# Changing a minibinder against a cyclophilin-like domain-containing protein

The target is a cyclophilin-like domain-containing protein.

Target sequence: MSFTKFLTPVAALCVAASMACAQETKGDSMIPITVTAGETVLTATLDDTPAGRDFAALMPLELTLRDYHGIEKIADLPRKLDTTGAPRAYEPKTGDITLYAPWGNLAIFYKPFANSPGLVRLGAFDGSLEALMSNPTVRFERAE

Starting binder: GFEEELQDLYDDYVNGGGMTFKEALKRISAIMKNYVEELDVSEDEYFAYAVFSRQVIFKLVQNQ

Backbone model:
């Protein structure tokens, strides 16, 4: 293969990647998932961290969400997640998917909240999570 | 101990005149640091402190 200067324009293409590409360019791979709420299929992206991978390992997973204080939806998880290397606290943003380590529950924020010791980010929804407000039973699946 | 200090902080916030919400959060962080990061507490103790501090923060938000 004599001259393989294939630094092709292809580089220009990664491009093709729309919003997802932007999320993936910040380092390690991300884990795409779907969250089905009623007839709506939402997409989210998990961090490639021990906790994010461990949450993905529970899928397919069905949870019934309940409201907590008007800022987050919560549900118990079937087992403890691996939080190795996670910061001890996190300040959640709207759309974040998190673990509250002290109780071991999933917490999905639809409003921001103050920096919270014990909270571990797992990932975030790619867009609107409005469907979660009226559909308490949801199904998490890897998007592969 | 820890819970008493956070309770006193909450009482100062709701009854005192002048502590802002941001100042209250900074004081909670300082109390947490004093009990958790400087005294080498167990994971169970850290989680108990985390739970109680979050309950206090919810109360602060309600009184903001």
């Amino acid at each position: 293969m004599s001259f393989t200067k294939f630094l092709t324009p292809v580089a220009a293409l990664c491009v093709a990647a729309s919003m997802a590409c932007a999320q993936e360019t910040k380092g390690d791979s991300m884990i795409p998932i779907t969250v089905t709420a009623g007839e709506t299929v939402l997409t989210a992206t998990l961090d490639d961290t021990p906790a994010g991978r461990d949450f993905a390992a529970l899928m397919p997973l069905e949870l019934t969400l309940r409201d907590y204080h008007g800022i987050e939806k919560i549900a118990d998880l079937p087992r403890k997640l691996d939080t190795t290397g996670a910061p001890r606290a996190y300040e959640p943003k709207t759309g974040d998917i998190t673990l509250y380590a002290p109780w071991g529950n999933l917490a999905i924020f639809y409003k921001p909240f103050a920096n919270s010791p014990g909270l571990v980010r797992l990932g975030a929804f790619d867009g609107s999570l409005e469907a979660l407000m009226s559909n308490p039973t949801v199904r998490f699946e890897r998007a592969e | 101990g820890f819970e008493e200090e956070l309770q006193d902080l909450y009482d100062d916030y709701v009854n005192g005149g002048g502590m802002t919400f941001k100042e209250a959060l900074k004081r909670i962080s300082a109390i947490m640091k004093n009990y958790v990061e400087e005294l080498d507490v167990s994971e169970d103790e850290y989680f108990a402190y985390a739970v109680f501090s979050r309950q206090v923060i919810f109360k602060l938000v309600q009184n903001q």

All structures and binding effects here come from computation, not from measurement.

## Round 1: V61L

Is the V61L variant a poorer binder than the starting design? No, it is predicted to be a better one. On the binder's third helix, V61 only grazes the target's F113. Leucine, one carbon longer, rests against that ring, and the extra hydrophobic contact probably explains the gain. Binder Y46 also picks up target P117. V61L is carried forward.

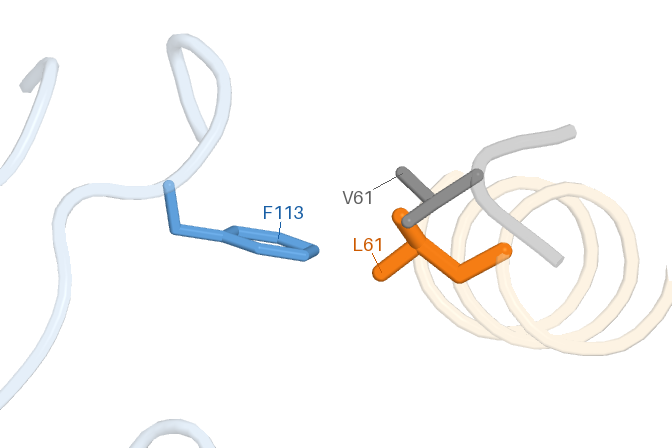
V61L beside target F113, with the old side chain in gray, the new one in orange and target residues in blue. Throughout, dashed lines are the polar contacts of just the one model drawn; the discussion ignores those that don't recur across predictions.

## Round 2: Y46R

If the best design so far acquires Y46R, which way does binding move? Sharply downward, the prediction says. Y46, on helix 3, lies against target R88 and P117 and hydrogen-bonds to the R88 backbone. The variant has no reliable pose, plausibly because it trades a flat ring for a positive charge beside another arginine.

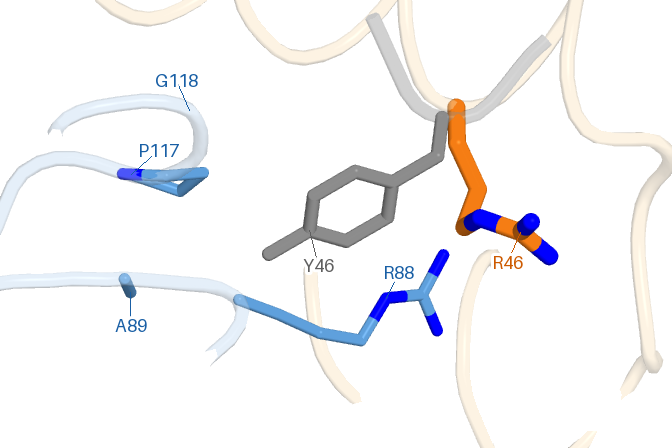
Y46R overlaid on the earlier pose, with target R88, A89, P117 and G118.

## Round 3: L25E/F58W

Does L25E/F58W weaken or strengthen the binder's grip? It is expected to weaken it severely. L25, on helix 2, touches target A114, while F58, on helix 3, meets target Y68, H69 and F113. No convincing complex forms. Either the new charge at a hydrophobic contact or the larger ring could be responsible.

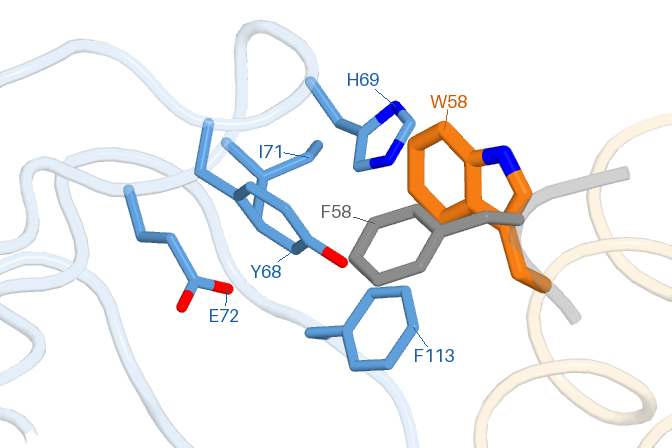
F58W among target Y68, H69, I71, E72 and F113.

## Round 4: A50L/V51F/L61V

If we make A50L/V51F/L61V, do we lose affinity? Yes, predicted affinity falls steeply, and the pose becomes uncertain. Binder A50 sits against target P117, and V51 against target Y100, P102 and W103. L61V merely restores a residue the starting design tolerated, so crowding at 50 or 51 is the likelier problem.

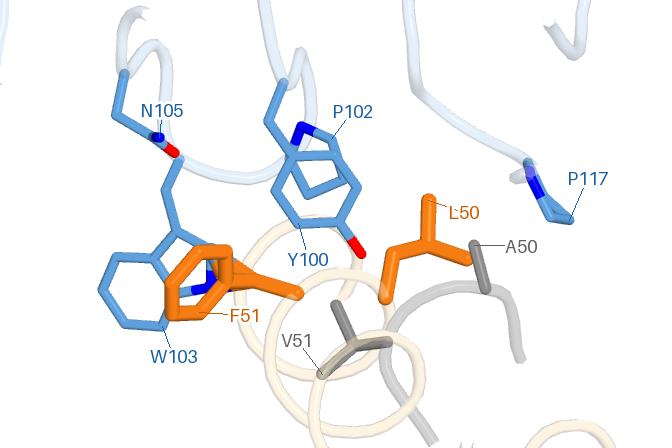
V51F and A50L near target Y100, P102, W103 and P117.

## Round 5: M32A/R54K

Does M32A/R54K weaken binding? No, it strengthens it in the model. On helix 2, alanine keeps methionine's contact with target P117. On helix 3, lysine gives up arginine's salt bridge to target E72, but keeps target Y100 and adds Y68.

The binder also shifts. Its S29 and K33 reach target N115, and its V36 backbone hydrogen-bonds to target R88, while a few contacts lapse, including binder F58 with target F113. Smaller side chains may allow this new seating, though neither change can be credited alone. Both are kept.

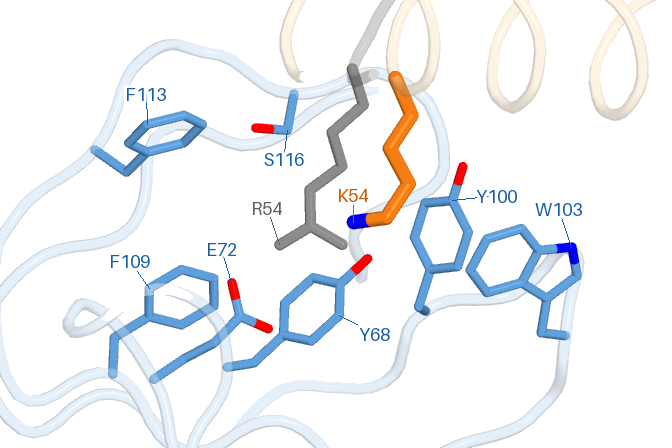
R54K with target Y68, E72, Y100, W103 and F113.

## Round 6: Y46F

Is there any binding benefit from Y46F? None: it is a large predicted liability. Phenylalanine still touches target R88 and G118 and adds P117, but without a hydroxyl it loses the hydrogen bond to the R88 backbone. The new contacts from binder S29, K33 and V36 go too, and the return of a salt bridge between binder K54 and target E72 does not compensate. The hydroxyl may help hold this seating.

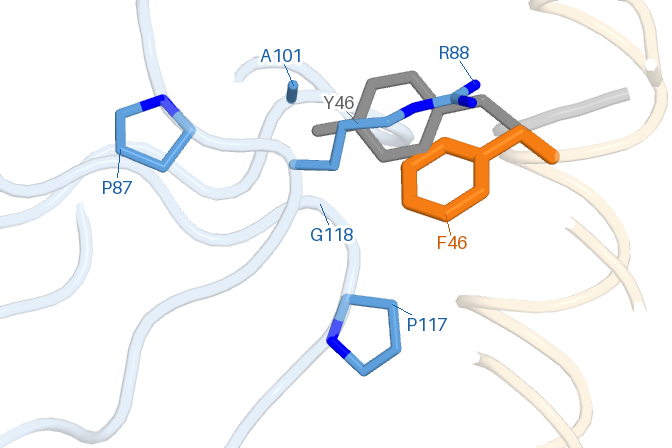
Y46F with target P87, R88, A101, P117 and G118.

## Round 7: V41W/A50V

Is V41W/A50V a poorer binder than the best design so far? Yes, far poorer by prediction, with no dependable pose. The backbone of V41, in a binder loop, hydrogen-bonds to target R88. That of A50 bonds to target Y100, with the residue tucked against P117. Such bonds need a close approach, which either bulkier side chain might obstruct.

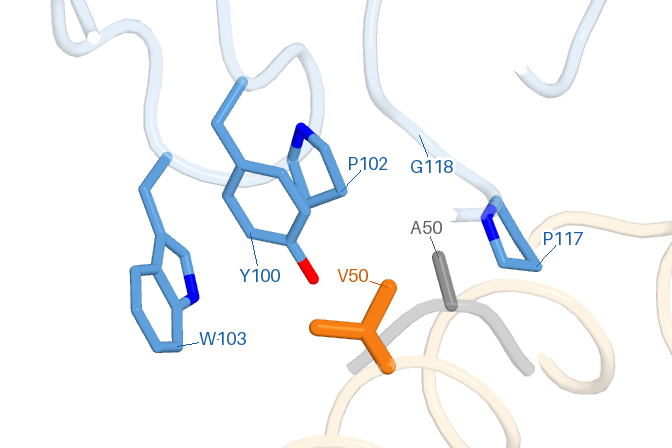
A50V overlaid on the earlier pose, with target Y100, P102, W103 and P117.

## Round 8: K33Y/Y46H/F58L

Where would K33Y/Y46H/F58L take binding? Far downward, most likely. It alters three of the binder's contacts at once: K33 on helix 2 with target A89 and N115, Y46 with R88 and G118, and F58 with Y68 and H69. The model cannot place the variant with confidence, and the blame cannot be divided.

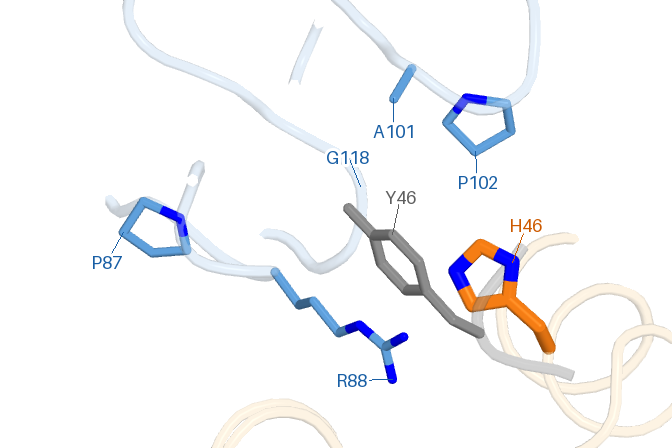
Y46H overlaid on the earlier pose, with target P87, R88, A101, P102 and G118.

## Round 9: K33L/E38D/F47N

Does K33L/E38D/F47N loosen or tighten the grip? It loosens the modelled grip considerably. Leucine at 33 keeps target A89 but loses N115, and the shorter aspartate at 38 drops a faint contact with target R88. On helix 3, F47 covered target A101 and P102, whereas asparagine reaches only P102. Binder V36 and V41 also let go of R88. Despite a few gains elsewhere, these combined losses may explain the drop.

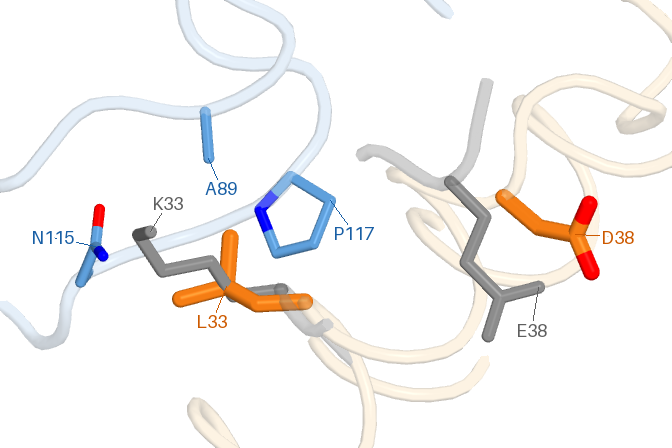
K33L and E38D with target A89, N115 and P117.

## Round 10: Y46F/S53N/F58V

Does Y46F/S53N/F58V cost affinity? Yes, a great deal of computed affinity, and no clear pose remains. Y46F was already costly alone. The effects of enlarging S53, a helix 3 residue that brushes target P117, and shrinking F58 beside target Y68 and H69 cannot be separated from it.

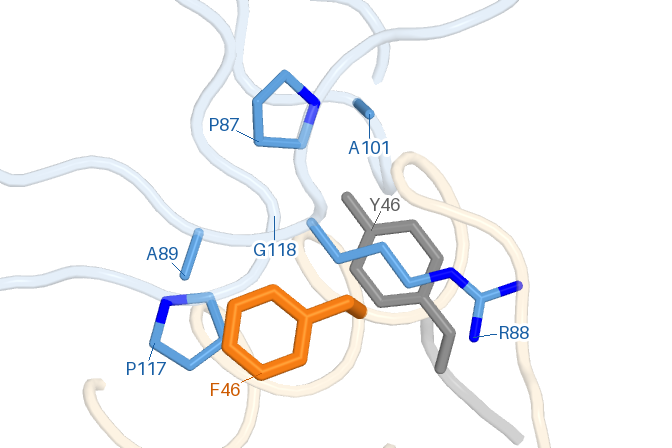
Y46F overlaid on the earlier pose, with target R88, A89, P117 and G118.

## Round 11: K22E

Does K22E weaken binding? No, predicted binding looks unaffected. Neither lysine nor glutamate at this helix 2 position makes lasting contact with the target, which is probably why the charge reversal is tolerated. The change is not kept.

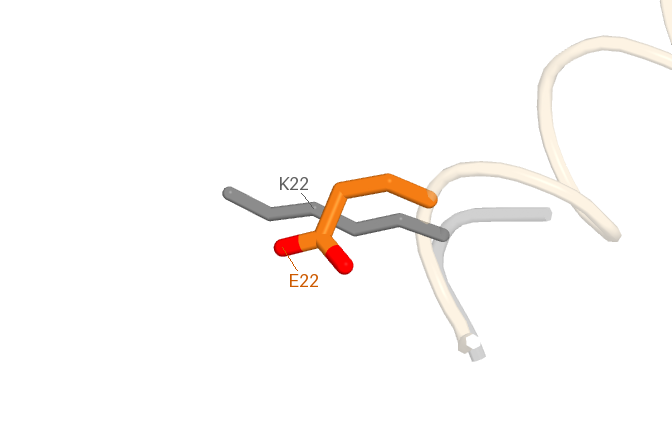
K22E, with no target residue near enough to be drawn.

## Round 12: F47D

Does F47D bring any benefit? No, the model makes it a serious liability and finds no trustworthy pose. The binder's phenylalanine lies on target A101 and P102. These nonpolar side chains suit a ring, and offer a small, charged aspartate little in exchange for the water it must shed.

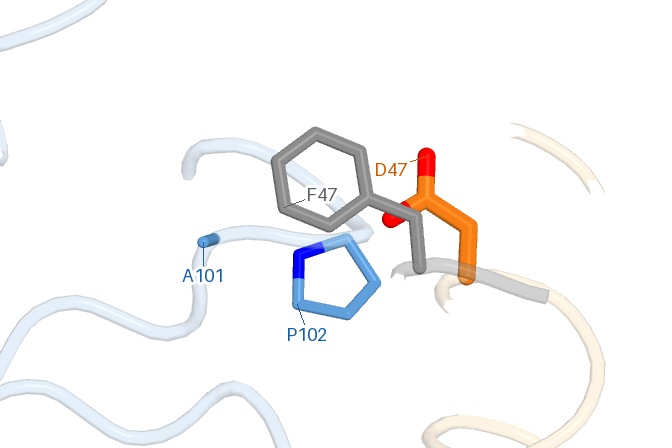
F47D beside target A101 and P102.

## Round 13: L25M/A32V/Y46F

Is L25M/A32V/Y46F a poorer binder than the best design so far? No, it is predicted to be about equivalent. Methionine at 25 has only a faint contact with target A114, while valine at 32 adds target N115 to P117. F46 again lacks the bond to the target's R88 backbone.

Elsewhere, binder L39 replaces V41 in bonding to R88, S53 settles on target P117, and K54 pairs with target E72. The other two changes evidently offset Y46F, so the hydroxyl is dispensable in some settings. The best design so far stays.

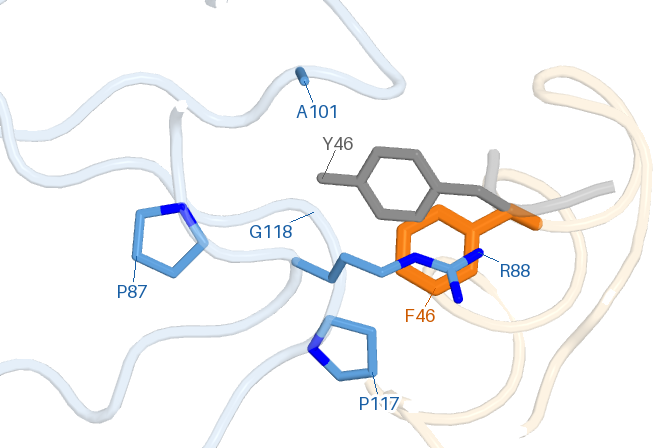
Y46F with target P87, R88, A101, P117 and G118.

## Round 14: D8E/L39Y/K54R

Which way would D8E/L39Y/K54R move binding? Downward, most likely. Binder positions 8, on helix 1, and 39, on helix 2, stay clear of the target before and after. Arginine at 54 restores the salt bridge to target E72 but loses Y68, and binder V36 loses its bond to target R88. Together with round 5, this suggests lysine fits better, although neither round isolates it.

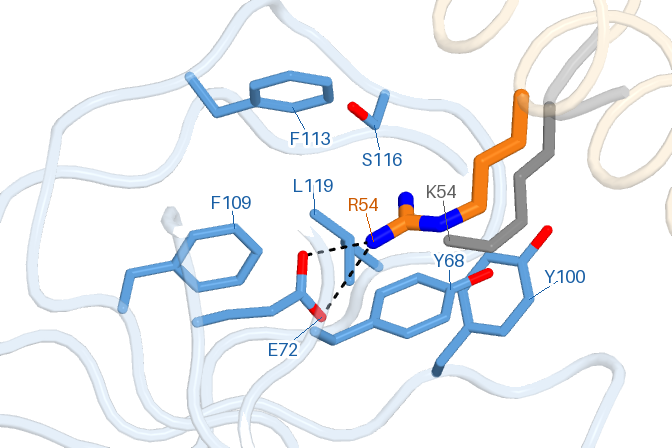
K54R with target Y68, E72, Y100 and F113.

## Round 15: Y35L/F58I/Q62E

Does Y35L/F58I/Q62E weaken or strengthen the grip? It strengthens it, according to the prediction. Position 35, on helix 2, has no lasting target contact either way. Isoleucine at 58 keeps target Y68 and H69 and adds F113, and E62, near the end of helix 3, skims H69.

The binder shifts again. Its S29 and K33 leave target N115 and its A32 leaves P117, while Y46 and Y49 settle on P117 and the V51 backbone bonds to target Y100. Closer seating of helix 3 may explain the gain, but no single change can claim it. All three are carried forward.

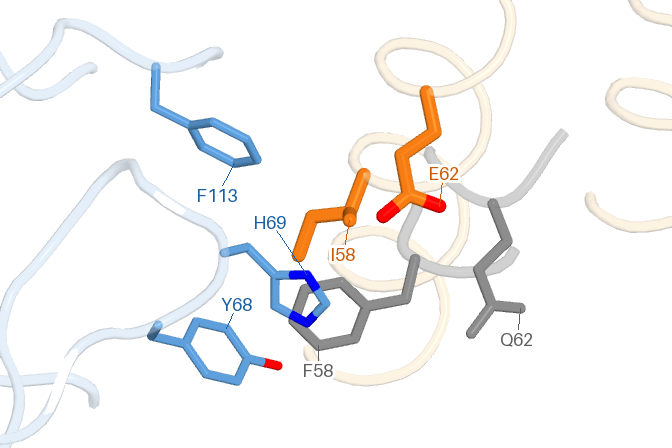
F58I and Q62E with target Y68, H69 and F113.

## Round 16: L25M/Y46F/V51P

Do we lose affinity with L25M/Y46F/V51P? Yes, the expected loss is large, and the pose is unresolved. The first two changes alter contacts with target A114, R88 and P117, but were tolerated alongside A32V in round 13. Proline is a natural suspect: it lacks a backbone NH and could distort helix 3 just where V51 bonds to target Y100.

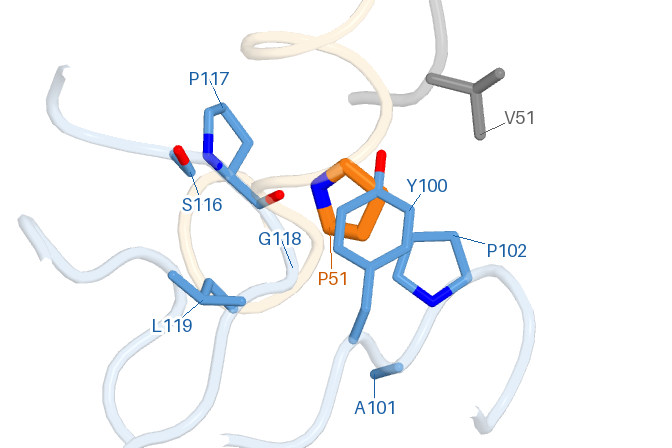
V51P overlaid on the earlier pose, with target Y100, A101, P102 and P117.

## Round 17: F47D/V51P

Does F47D/V51P weaken binding? Yes, drastically in the model, leaving no credible pose. Binder F47 and V51 lie a helical turn apart and together cover target Y100 through W103. F47D was already damaging alone, so this round says little about the proline itself.

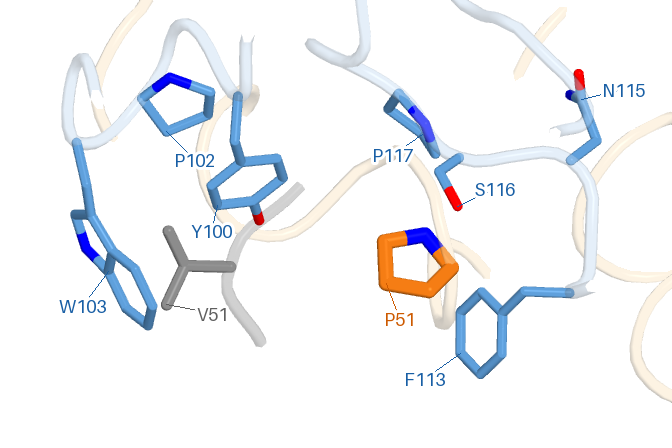
V51P overlaid on the earlier pose, with target Y100, P102, W103 and P117.

## Round 18: N34D/Y46F

Is anything gained from N34D/Y46F? No, predicted binding is much worse, with no settled pose. N34, on helix 2, has no regular target contact. Y46 now rests on target R88 and P117 without its earlier hydrogen bond, so the contacts do not explain a loss this large.

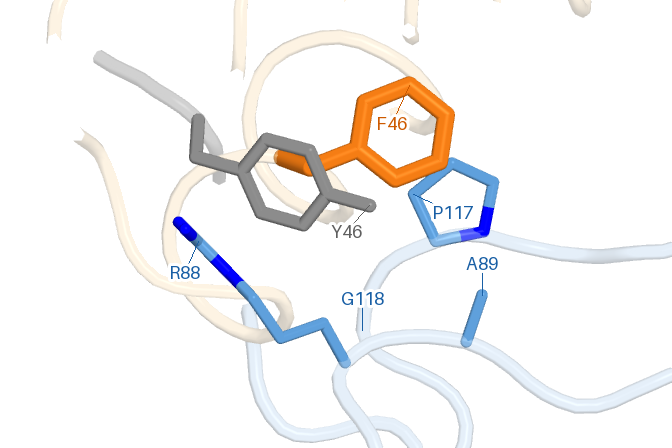
Y46F overlaid on the earlier pose, with target R88, A89, P117 and G118.

## Round 19: F47D/S53V/L61I

Is F47D/S53V/L61I a poorer binder than the best design so far? Yes, it is computed to be far poorer. Valine at 53 makes firmer contact with target P117, and isoleucine at 61 adds target I71 to F113. But aspartate at 47 loses target A101, and binder Y49 leaves P117. Given round 12, F47D probably outweighs the added contacts.

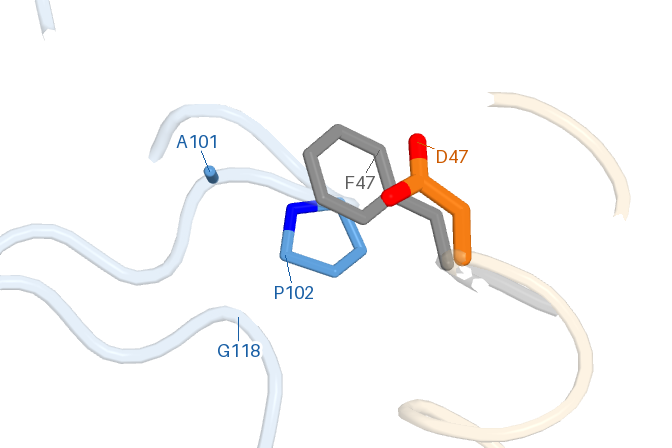
F47D with target A101, P102 and G118.

## What this target wants from a binder

The best design overall comes from round 15 and carries M32A/Y35L/R54K/F58I/L61 in place of the original residues at those five positions, along with Q62E. It has a confidently modelled interface and is predicted to bind far better than the start.

Final binder: GFEEELQDLYDDYVNGGGMTFKEALKRISAIAKNLVEELDVSEDEYFAYAVFSKQVIIKLLENQ

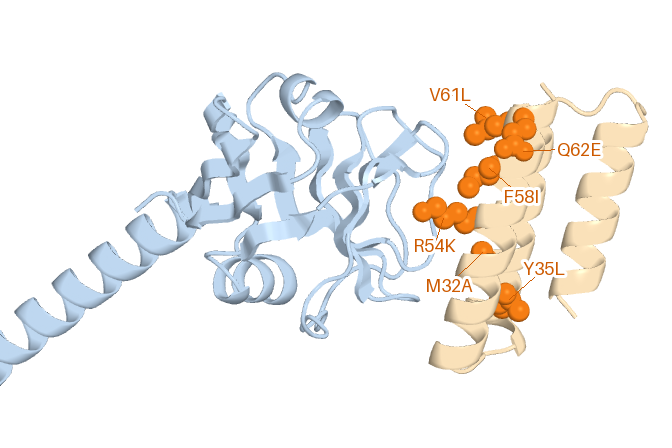
The final complex, with the target in pale blue, the binder in pale orange and side chains that differ from the start as orange spheres.

The predictions favor a largely hydrophobic face on binder helix 3, supported from helix 2 by L25 against target A114. At one end they favor aromatic rings: Y46 on target R88 and P117, F47 on A101 and P102, and Y49 on P117. Tyrosine is the safest choice at 46, where phenylalanine held level in only one combination.

In the middle, they favor compact A50 and V51, whose backbones both bond to target Y100, with V51 also touching P102 and W103. Lysine appears to suit 54, lying along target Y68, Y100 and F113 while pairing with E72. That salt bridge also occurs in designs predicted to be weaker, so it is not enough by itself.

At the other end, they favor branched aliphatic side chains. Binder I57, I58 and L61 gather around target F113, with I58 also meeting Y68 and H69.

The clearest things to avoid are arginine at 46 and aspartate at 47, each a large predicted loss by itself. Extra bulk at 50 or 51 and proline at 51 also look unfavorable, though they were only tried alongside other changes.